# Reshaping a minibinder against a Legionella YchJ-like protein

A tryptophan, set on a strand among other aromatic side chains, marked the binding site on the target, a YchJ-like middle NTF2-like domain-containing protein from Legionella. Charged residues lined much of the remaining surface.

The target sequence, possibly one domain of the protein: MKSCPCGSPSDYEHCCAPYHKNIKKAENPETLMRSRYSAYYFANMDYIERTMKGKALVGFDKEAMQKRAQHVCWLNLQVLSAETPQPKKGYVEFVAKYMEADKIKSIHEISEFACIDDAWFYIDGKHSQQIKQKKEEKINRNQPCPCGSQRKYKNCHAKNRI

The starting 88-residue minibinder: MSEDLAIQILRRLVIKALFAGGSLRDARRALRYLRRNYGGSAEARETGAAAEKILRFVERRRRHRHHHHNPEEEVDEVLDLLPLFLPM

A model of the two together, with the target as the first chain:
């Protein structure tokens, strides 16, 4: 079995799937962040939408994000820190790598979470103008696709252009 | 309307215009509002500048359908701006 996209050692069915199926609620900010990353990986924008509140939700357009998902392949999540300085407020710092437009790109972000009615929600992310995506690597058409399919990039994700 | 709300409304309308056929007029109106009311804010200026670049790309793309023209550098520039508009 493949491990869950969120980077946990368990497979998806025993890691993030219970959250996506609404069987469990995330117990803390890190668990929510990992489950949201897996939701992005599977283009599950309903989960992304229902796990947000406040200003993040105002800026979110589910249809547009669903369509953007066709052009992005998520490759890796690394959680750098997770803090709950107050019982109902948390922060998760992470790096996520993704493939888009023949390049491997990174997002480095600190996300803010709040616990509302015993459920954790994404509230905001720190603006990434200071958290840069410097490691853009162009993908060679004849190399194995970074997605792990064993196919050449030109025959795999090279055709997912915006 | 607050600065934070104005920024979020603009973000939503820009992403909708780029990926889901959303209204360029609505996005431009939101951009004008942000610039008129919050032009002294560094965050509003950064968001507005990124929005301007993306909206120009969408306008060109909609005009050029029969010409099949999308310069690679212009697409790359737009995609580099997207993290400013996405809740992760």
């Amino acid at each position: 079995m493949k491990s869950c996209p969120c980077g946990s050692p368990s497979d998806y069915e025993h890691c993030c799937a219970p959250y996506h199926k609404n069987i469990k609620k995330a117990e803390n900010p890190e668990t929510l962040m990992r489950s949201r990353y897996s939701a992005y990986y599977f283009a599950n924008m309903d989960y992304i939408e229902r796990t947000m509140k406040g200003k993040a939700l105002v800026g979110f357009d589910k249809e547009a994000m669903q369509k953007r998902a066709q052009h992005v392949c998520w490759l890796n999540l690394q959680v750098l820190s997770a803090e709950t300085p107050q019982p109902k407020k948390g922060y998760v710092e992470f790096v996520a790598k993704y493939m888009e437009a023949d390049k491997i790109k990174s997002i480095h972000e600190i996300s803010e979470f709040a616990c509302i009615d015993d459920a954790w929600f994404y509230i905001d992310g720190k603006h990434s103008q200071q958290i840069k995506q410097k490691k853009e690597e162009k993908i060679n058409r004849n190399q194995p696709c970074p997605c792990g399919s064993q196919r050449k990039y030109k025959n795999c994700h090279a055709k997912n252009r915006i | 309307m607050s600065e934070d709300l104005a920024i979020q409304i603009l973000r939503r309308l820009v992403i909708k215009a780029l990926f889901a056929g959303g209204s360029l007029r609505d996005a431009r109106r939101a951009l004008r509002y942000l610039r008129r009311n919050y032009g002294g804010s560094a965050e509003a200026r950064e968001t507005g500048a990124a929005a301007e670049k993306i909206l120009r790309f969408v306008e060109r793309r909609r005009r050029h359908r029969h010409h099949h023209h999308n310069p690679e550098e212009e697409v790359d520039e737009v995609l580099d701006l997207l993290p400013l508009f996405l809740p992760m």

All structures and effects on binding were computed from a model's assessment of the interface, not measured.

The binder's first helix lay along the target from K55 to R68, its fourth helix met target K103 and K105, and its terminal M88 rested against the tryptophan, target W74. Each step made one or more swaps in the template, the best design so far. Below, residues belong to the binder unless marked as the target's.

## Step 1: position 83

The swap was P to R at position 83, where the helix 4 proline had grazed target Y98 and S128. The variant's predicted affinity was maintained. R83 met target I107, H127 and E136, but its salt bridge to the last perhaps only repaid the cost of shedding water. The template stayed.

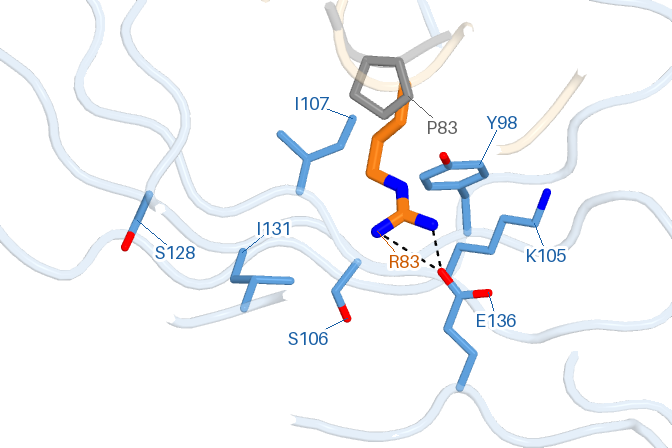
P (gray) to R (orange) at position 83, with target residues in blue, including Y98, I107 and E136. Dashes in these pictures mark polar contacts in a single prediction; the text goes by what most predictions agree on, which may be fewer bonds.

## Step 2: positions 5, 9 and 76

This step combined L to F at position 5, I to R at position 9 and D to P at position 76. L5 had packed against target V58, I9 had brushed it, and D76 had paired with target K103. Modelled affinity held steady. F5 and R9 only skimmed target V58 and P76 made no lasting contact, but D80 picked up target K103, possibly compensating. None was kept.

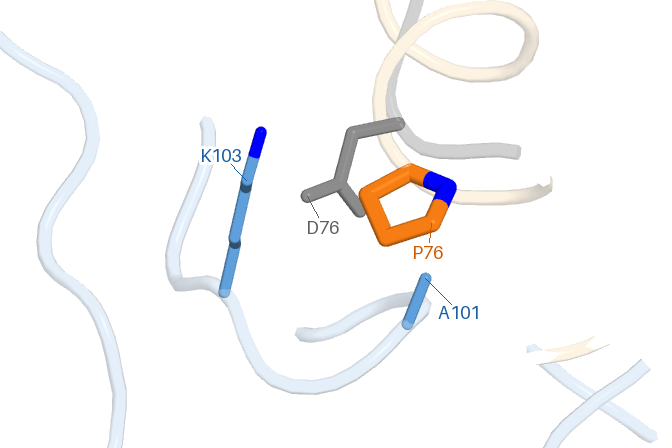
D to P at position 76, with target A101 and K103.

## Step 3: position 71

Next came P to S at position 71, a loop site without stable target contact. Predicted affinity after the swap: improved. S71 also stayed clear of the target, but E72 gained a salt bridge to target K103, and L79 settled against target K103 and K105. A more flexible loop may have let helix 4 seat better. This became the template.

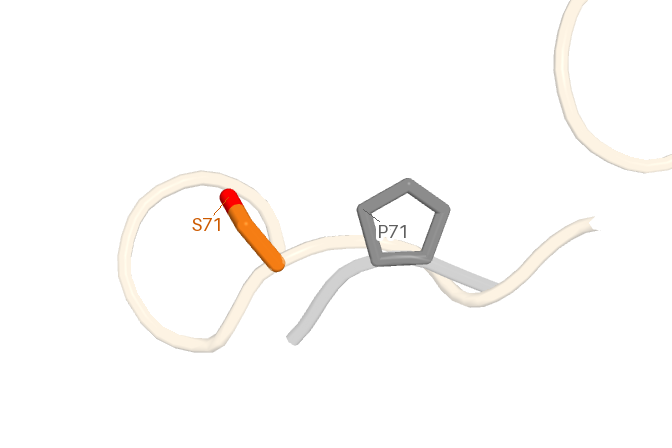
P to S at position 71, with no target residue near enough to draw.

## Step 4: positions 8, 19 and 86

The swaps were Q to G at position 8, F to Y at position 19 and L to A at position 86. In helix 1, Q8 had touched target K55 and V58, and F19 target A64 and R68. In the tail, L86 had met target M65 and R68. The binder showed a predicted gain in affinity over the template, and replaced it.

Y19 kept the ring's packing, reached target I162 and hydrogen-bonded to target R68 and E100. G8 made little contact, A86 retained target M65, and I7 and R11 engaged target K55 and D124, respectively. The added hydroxyl or the reduced bulk may have helped, but no swap was tested alone.

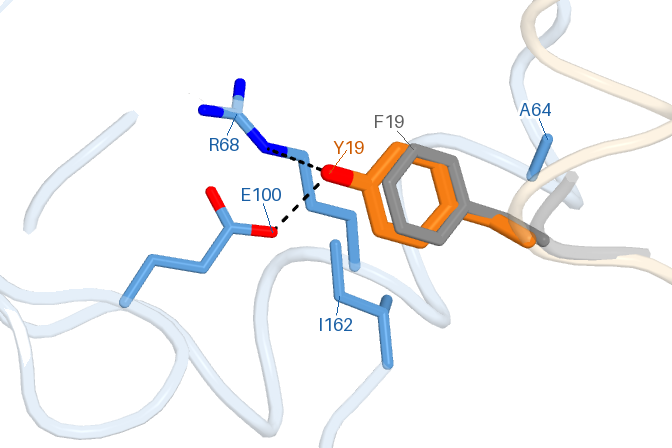
F to Y at position 19, with target A64, R68, E100 and I162.

## Step 5: position 84

L to M at position 84 replaced a helix 4 residue that had scarcely reached target H127. The variant's computed affinity was maintained. M84 packed against that histidine, apparently too small an addition to matter, and was not kept.

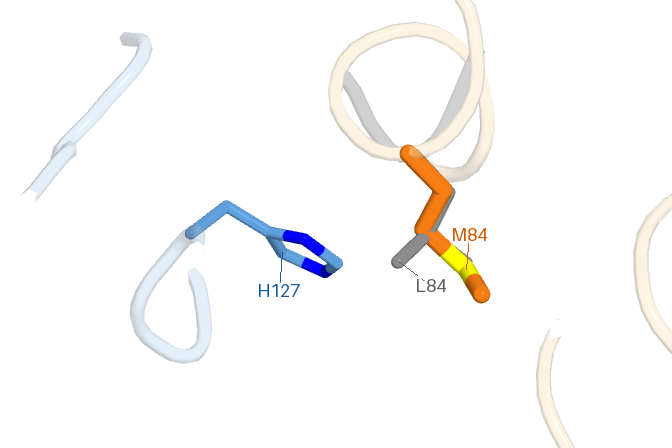
L to M at position 84, with target H127.

## Step 6: position 16

K to G at position 16 replaced a helix 1 lysine salt-bridged to target D61 and E63. Predicted affinity held steady. G16 merely brushed target D61 and A64, suggesting that those bridges had contributed little overall. The template stayed.

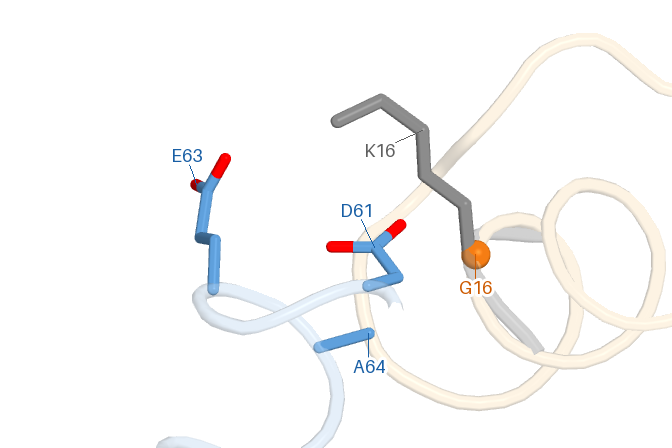
K to G at position 16, with target D61, E63 and A64.

## Step 7: positions 12, 79 and 82

This step joined R to I at position 12, L to Y at position 79 and L to R at position 82. R12 had hydrogen-bonded to the backbone of target V58 and lain across target G59 to D61. L79 had contacted target E100, K103 and K105, and L82 target R68. Expected affinity afterward: sharply reduced.

The binder shifted, leaving I12 on target D61 and A64, Y79 grazing target K105, and R82 on target I107. Isoleucine's side chain cannot hydrogen-bond, and R82 may have been repelled by target R68, though the causes could not be separated. All were dropped.

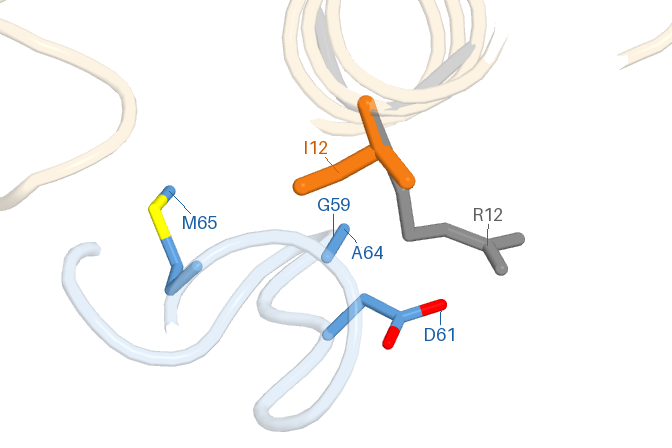
R to I at position 12, with the old binder overlaid on the new pose beside target G59, D61, A64 and M65.

## Step 8: position 46

E to L at position 46 altered a helix 3 site with no persistent target contact. The binder showed predicted parity in affinity with the template. L46 found no partner either, which probably explained the result, and was set aside.

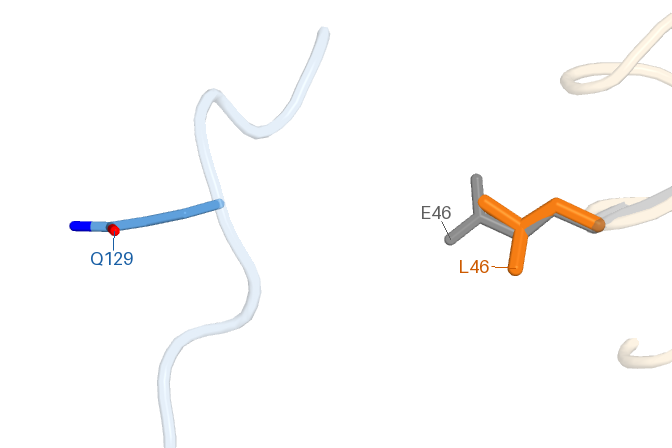
E to L at position 46, with target Q129.

## Step 9: position 16

K to H at position 16 revisited the lysine paired with target D61 and E63. The variant's modelled affinity was maintained. H16 packed against and hydrogen-bonded to target D61, again suggesting that the salt bridges were dispensable. The template kept lysine.

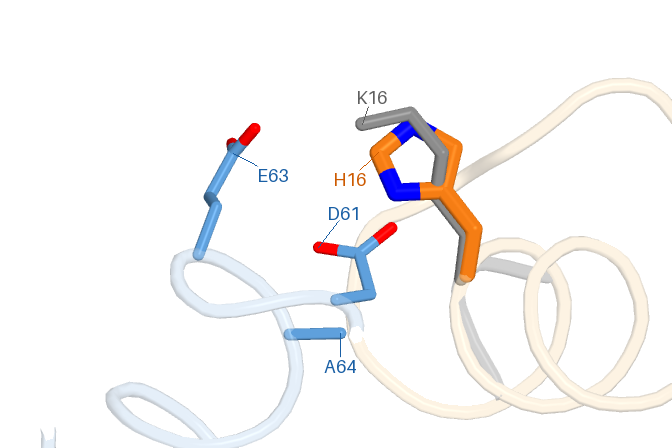
K to H at position 16, with target D61, E63 and A64.

## Step 10: positions 11, 19 and 83

The swaps were R to K at position 11, Y to D at position 19 and P to M at position 83. R11 had paired with target D124, Y19 had engaged target A64, R68, E100 and I162, and P83 had met target I107 and H127. Under these swaps, predicted affinity went down steeply.

K11 only skimmed target G59, and D19 target A64, while M83 packed against target W74, Y98 and I107. R12 also lost its packing against target F60 and D61. Removing the aromatic ring was a plausible cause, but any swap could have contributed. The template stayed.

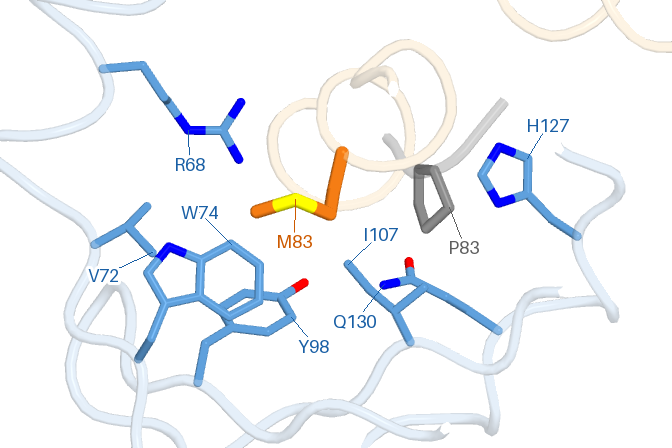
P to M at position 83, with target residues including W74, Y98, I107 and H127.

## Step 11: positions 19, 45 and 86

This step made Y to F at position 19, R to Q at position 45 and A to I at position 86. Y19 had hydrogen-bonded to target R68 and E100, R45 in helix 3 had lacked a partner, and A86 had touched target M65. Computed affinity afterward: unchanged.

F19 preserved the packing without the hydrogen bonds, Q45 stayed free, and I86 added target Y40 and R68. Either the hydroxyl mattered little or new tail contacts offset its loss. None was carried forward.

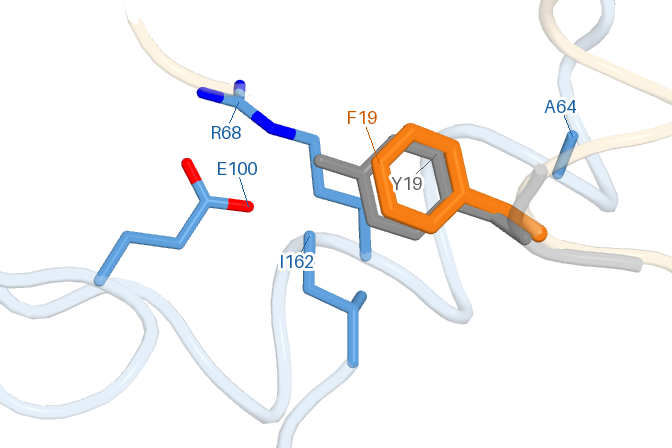
Y to F at position 19, with target A64, R68, E100 and I162.

## Step 12: position 70

N to Q at position 70 changed a loop residue lacking lasting target contact. The binder's expected affinity was on a par with the template's. Q70 likewise stayed off the target, and a new contact between L79 and target I162 apparently added little. The template stayed.

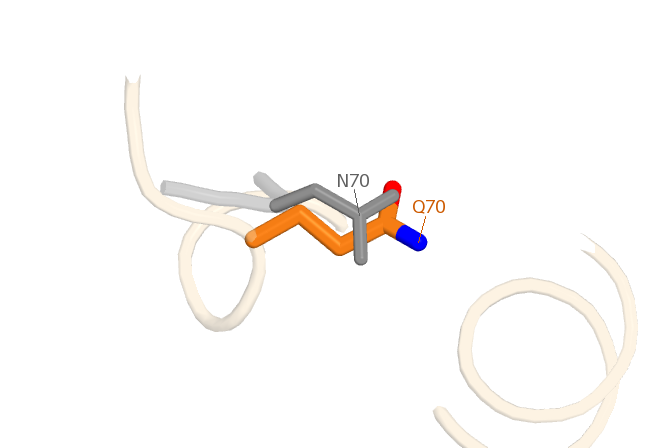
N to Q at position 70, with no target residue near enough to draw.

## Step 13: positions 83, 87 and 88

The swaps were P to M at position 83, P to Y at position 87 and M to F at position 88. P83 had met target I107 and H127, and P87 had made only glancing contacts. M88 had nestled among target Y37, Y40, W74 and F94, its backbone hydrogen-bonded to target R36, E109 and Y122. The variant's predicted affinity decreased.

M83 retained target H127, and Y87 lay against target Y122 and G125. F88 occupied the aromatic pocket but lost the bonds to target R36 and E109. Bulkier rings may have unsettled the tail, although M83 could have shared the blame. All were discarded.

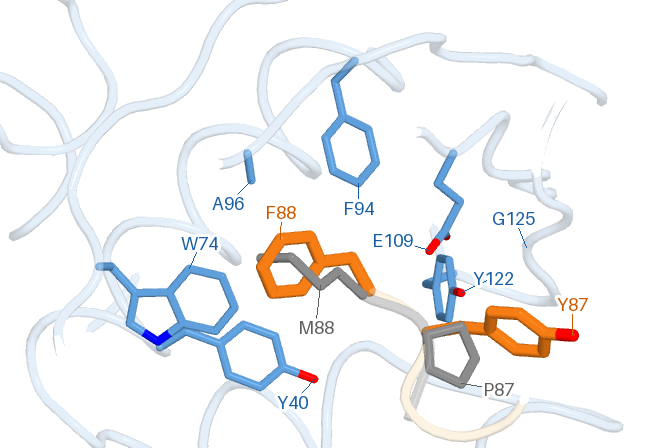
M to F at position 88 and P to Y at position 87, with target residues including Y40, W74, F94 and Y122.

## Step 14: position 57

F to M at position 57 replaced a helix 3 ring that had brushed target I162. Modelled affinity held steady. M57 made no stable contact, suggesting a peripheral role in binding, and was not kept.

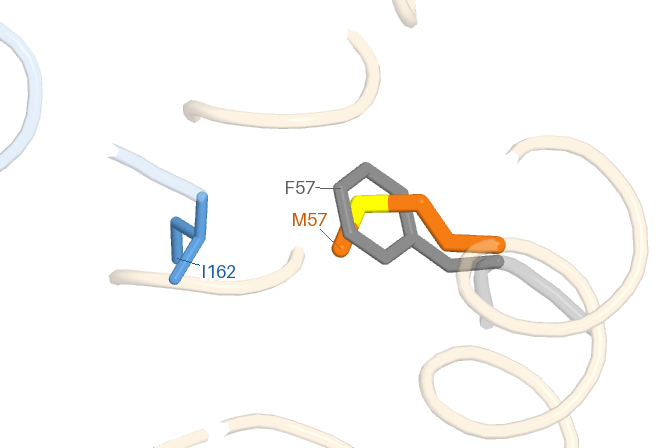
F to M at position 57, with target I162.

## Step 15: positions 8, 61 and 84

This step combined G to F at position 8, R to E at position 61 and L to T at position 84. The old contacts were all faint: G8 with target K55, V58 and G59, R61 in helix 3 with target I162, and L84 with target H127. Predicted affinity afterward: greatly reduced.

F8 packed against target K55, T84 met target I107, and E61 had no partner. The binder shifted, separating D4 from target K55 and L5 from target V58. The ring may have displaced helix 1, but it was not tested alone. The template stayed.

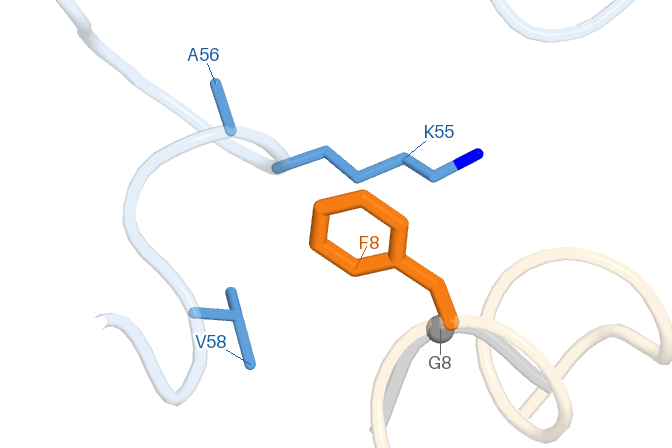
G to F at position 8, with the old binder overlaid on the new pose beside target K55, A56 and V58.

## Step 16: position 83

P to Q at position 83 replaced the proline resting on target I107 and H127. The binder showed computed parity in affinity with the template. Q83 packed against target I131 instead, seemingly an even trade, and was not adopted.

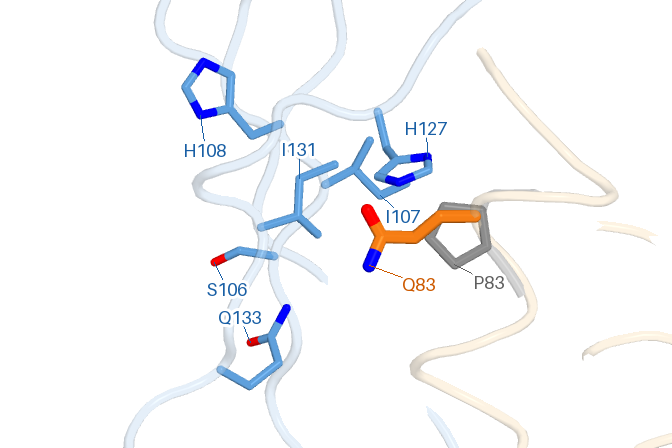
P to Q at position 83, with target residues including I107, H127 and I131.

## What the predictions favored

The best design came from step 4 and carried G8, Y19, S71 and A86. Its predicted affinity was far above the start's, and its interface was modelled confidently.

Its sequence: MSEDLAIGILRRLVIKALYAGGSLRDARRALRYLRRNYGGSAEARETGAAAEKILRFVERRRRHRHHHHNSEEEVDEVLDLLPLFAPM

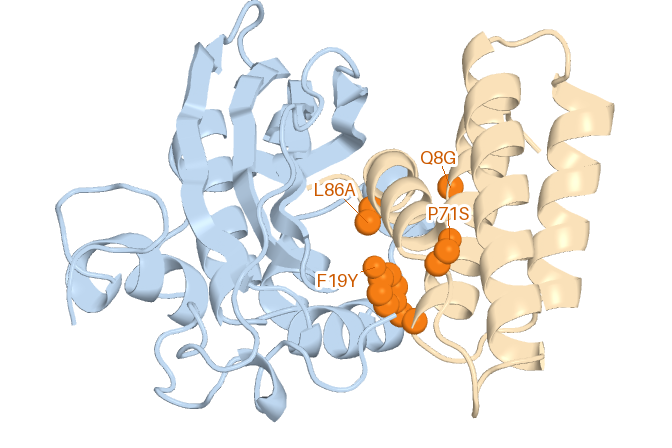
The final complex, with the target pale blue, the binder pale orange and side chains differing from the start as orange spheres.

Along helix 1, the predictions favored glycine at position 8, arginine at 12 against the target backbone, and an aromatic ring at 19 beside target R68. They preferred serine at 71 ahead of helix 4, whose acidic residues faced target K103 and K105 while L79 and L82 supplied packing. In the tail, they favored flexible M88 in the pocket at target W74. Of these preferences, only the serine was isolated by a single swap.

Positions 16, 46, 57 and 70 tolerated the swaps tried, and 83 accepted arginine or glutamine. The predictions argued against combinations that put a ring at position 8, aspartate at 19 or methionine at 83, replaced R12 together with L79 and L82, or loaded the tail with aromatic side chains.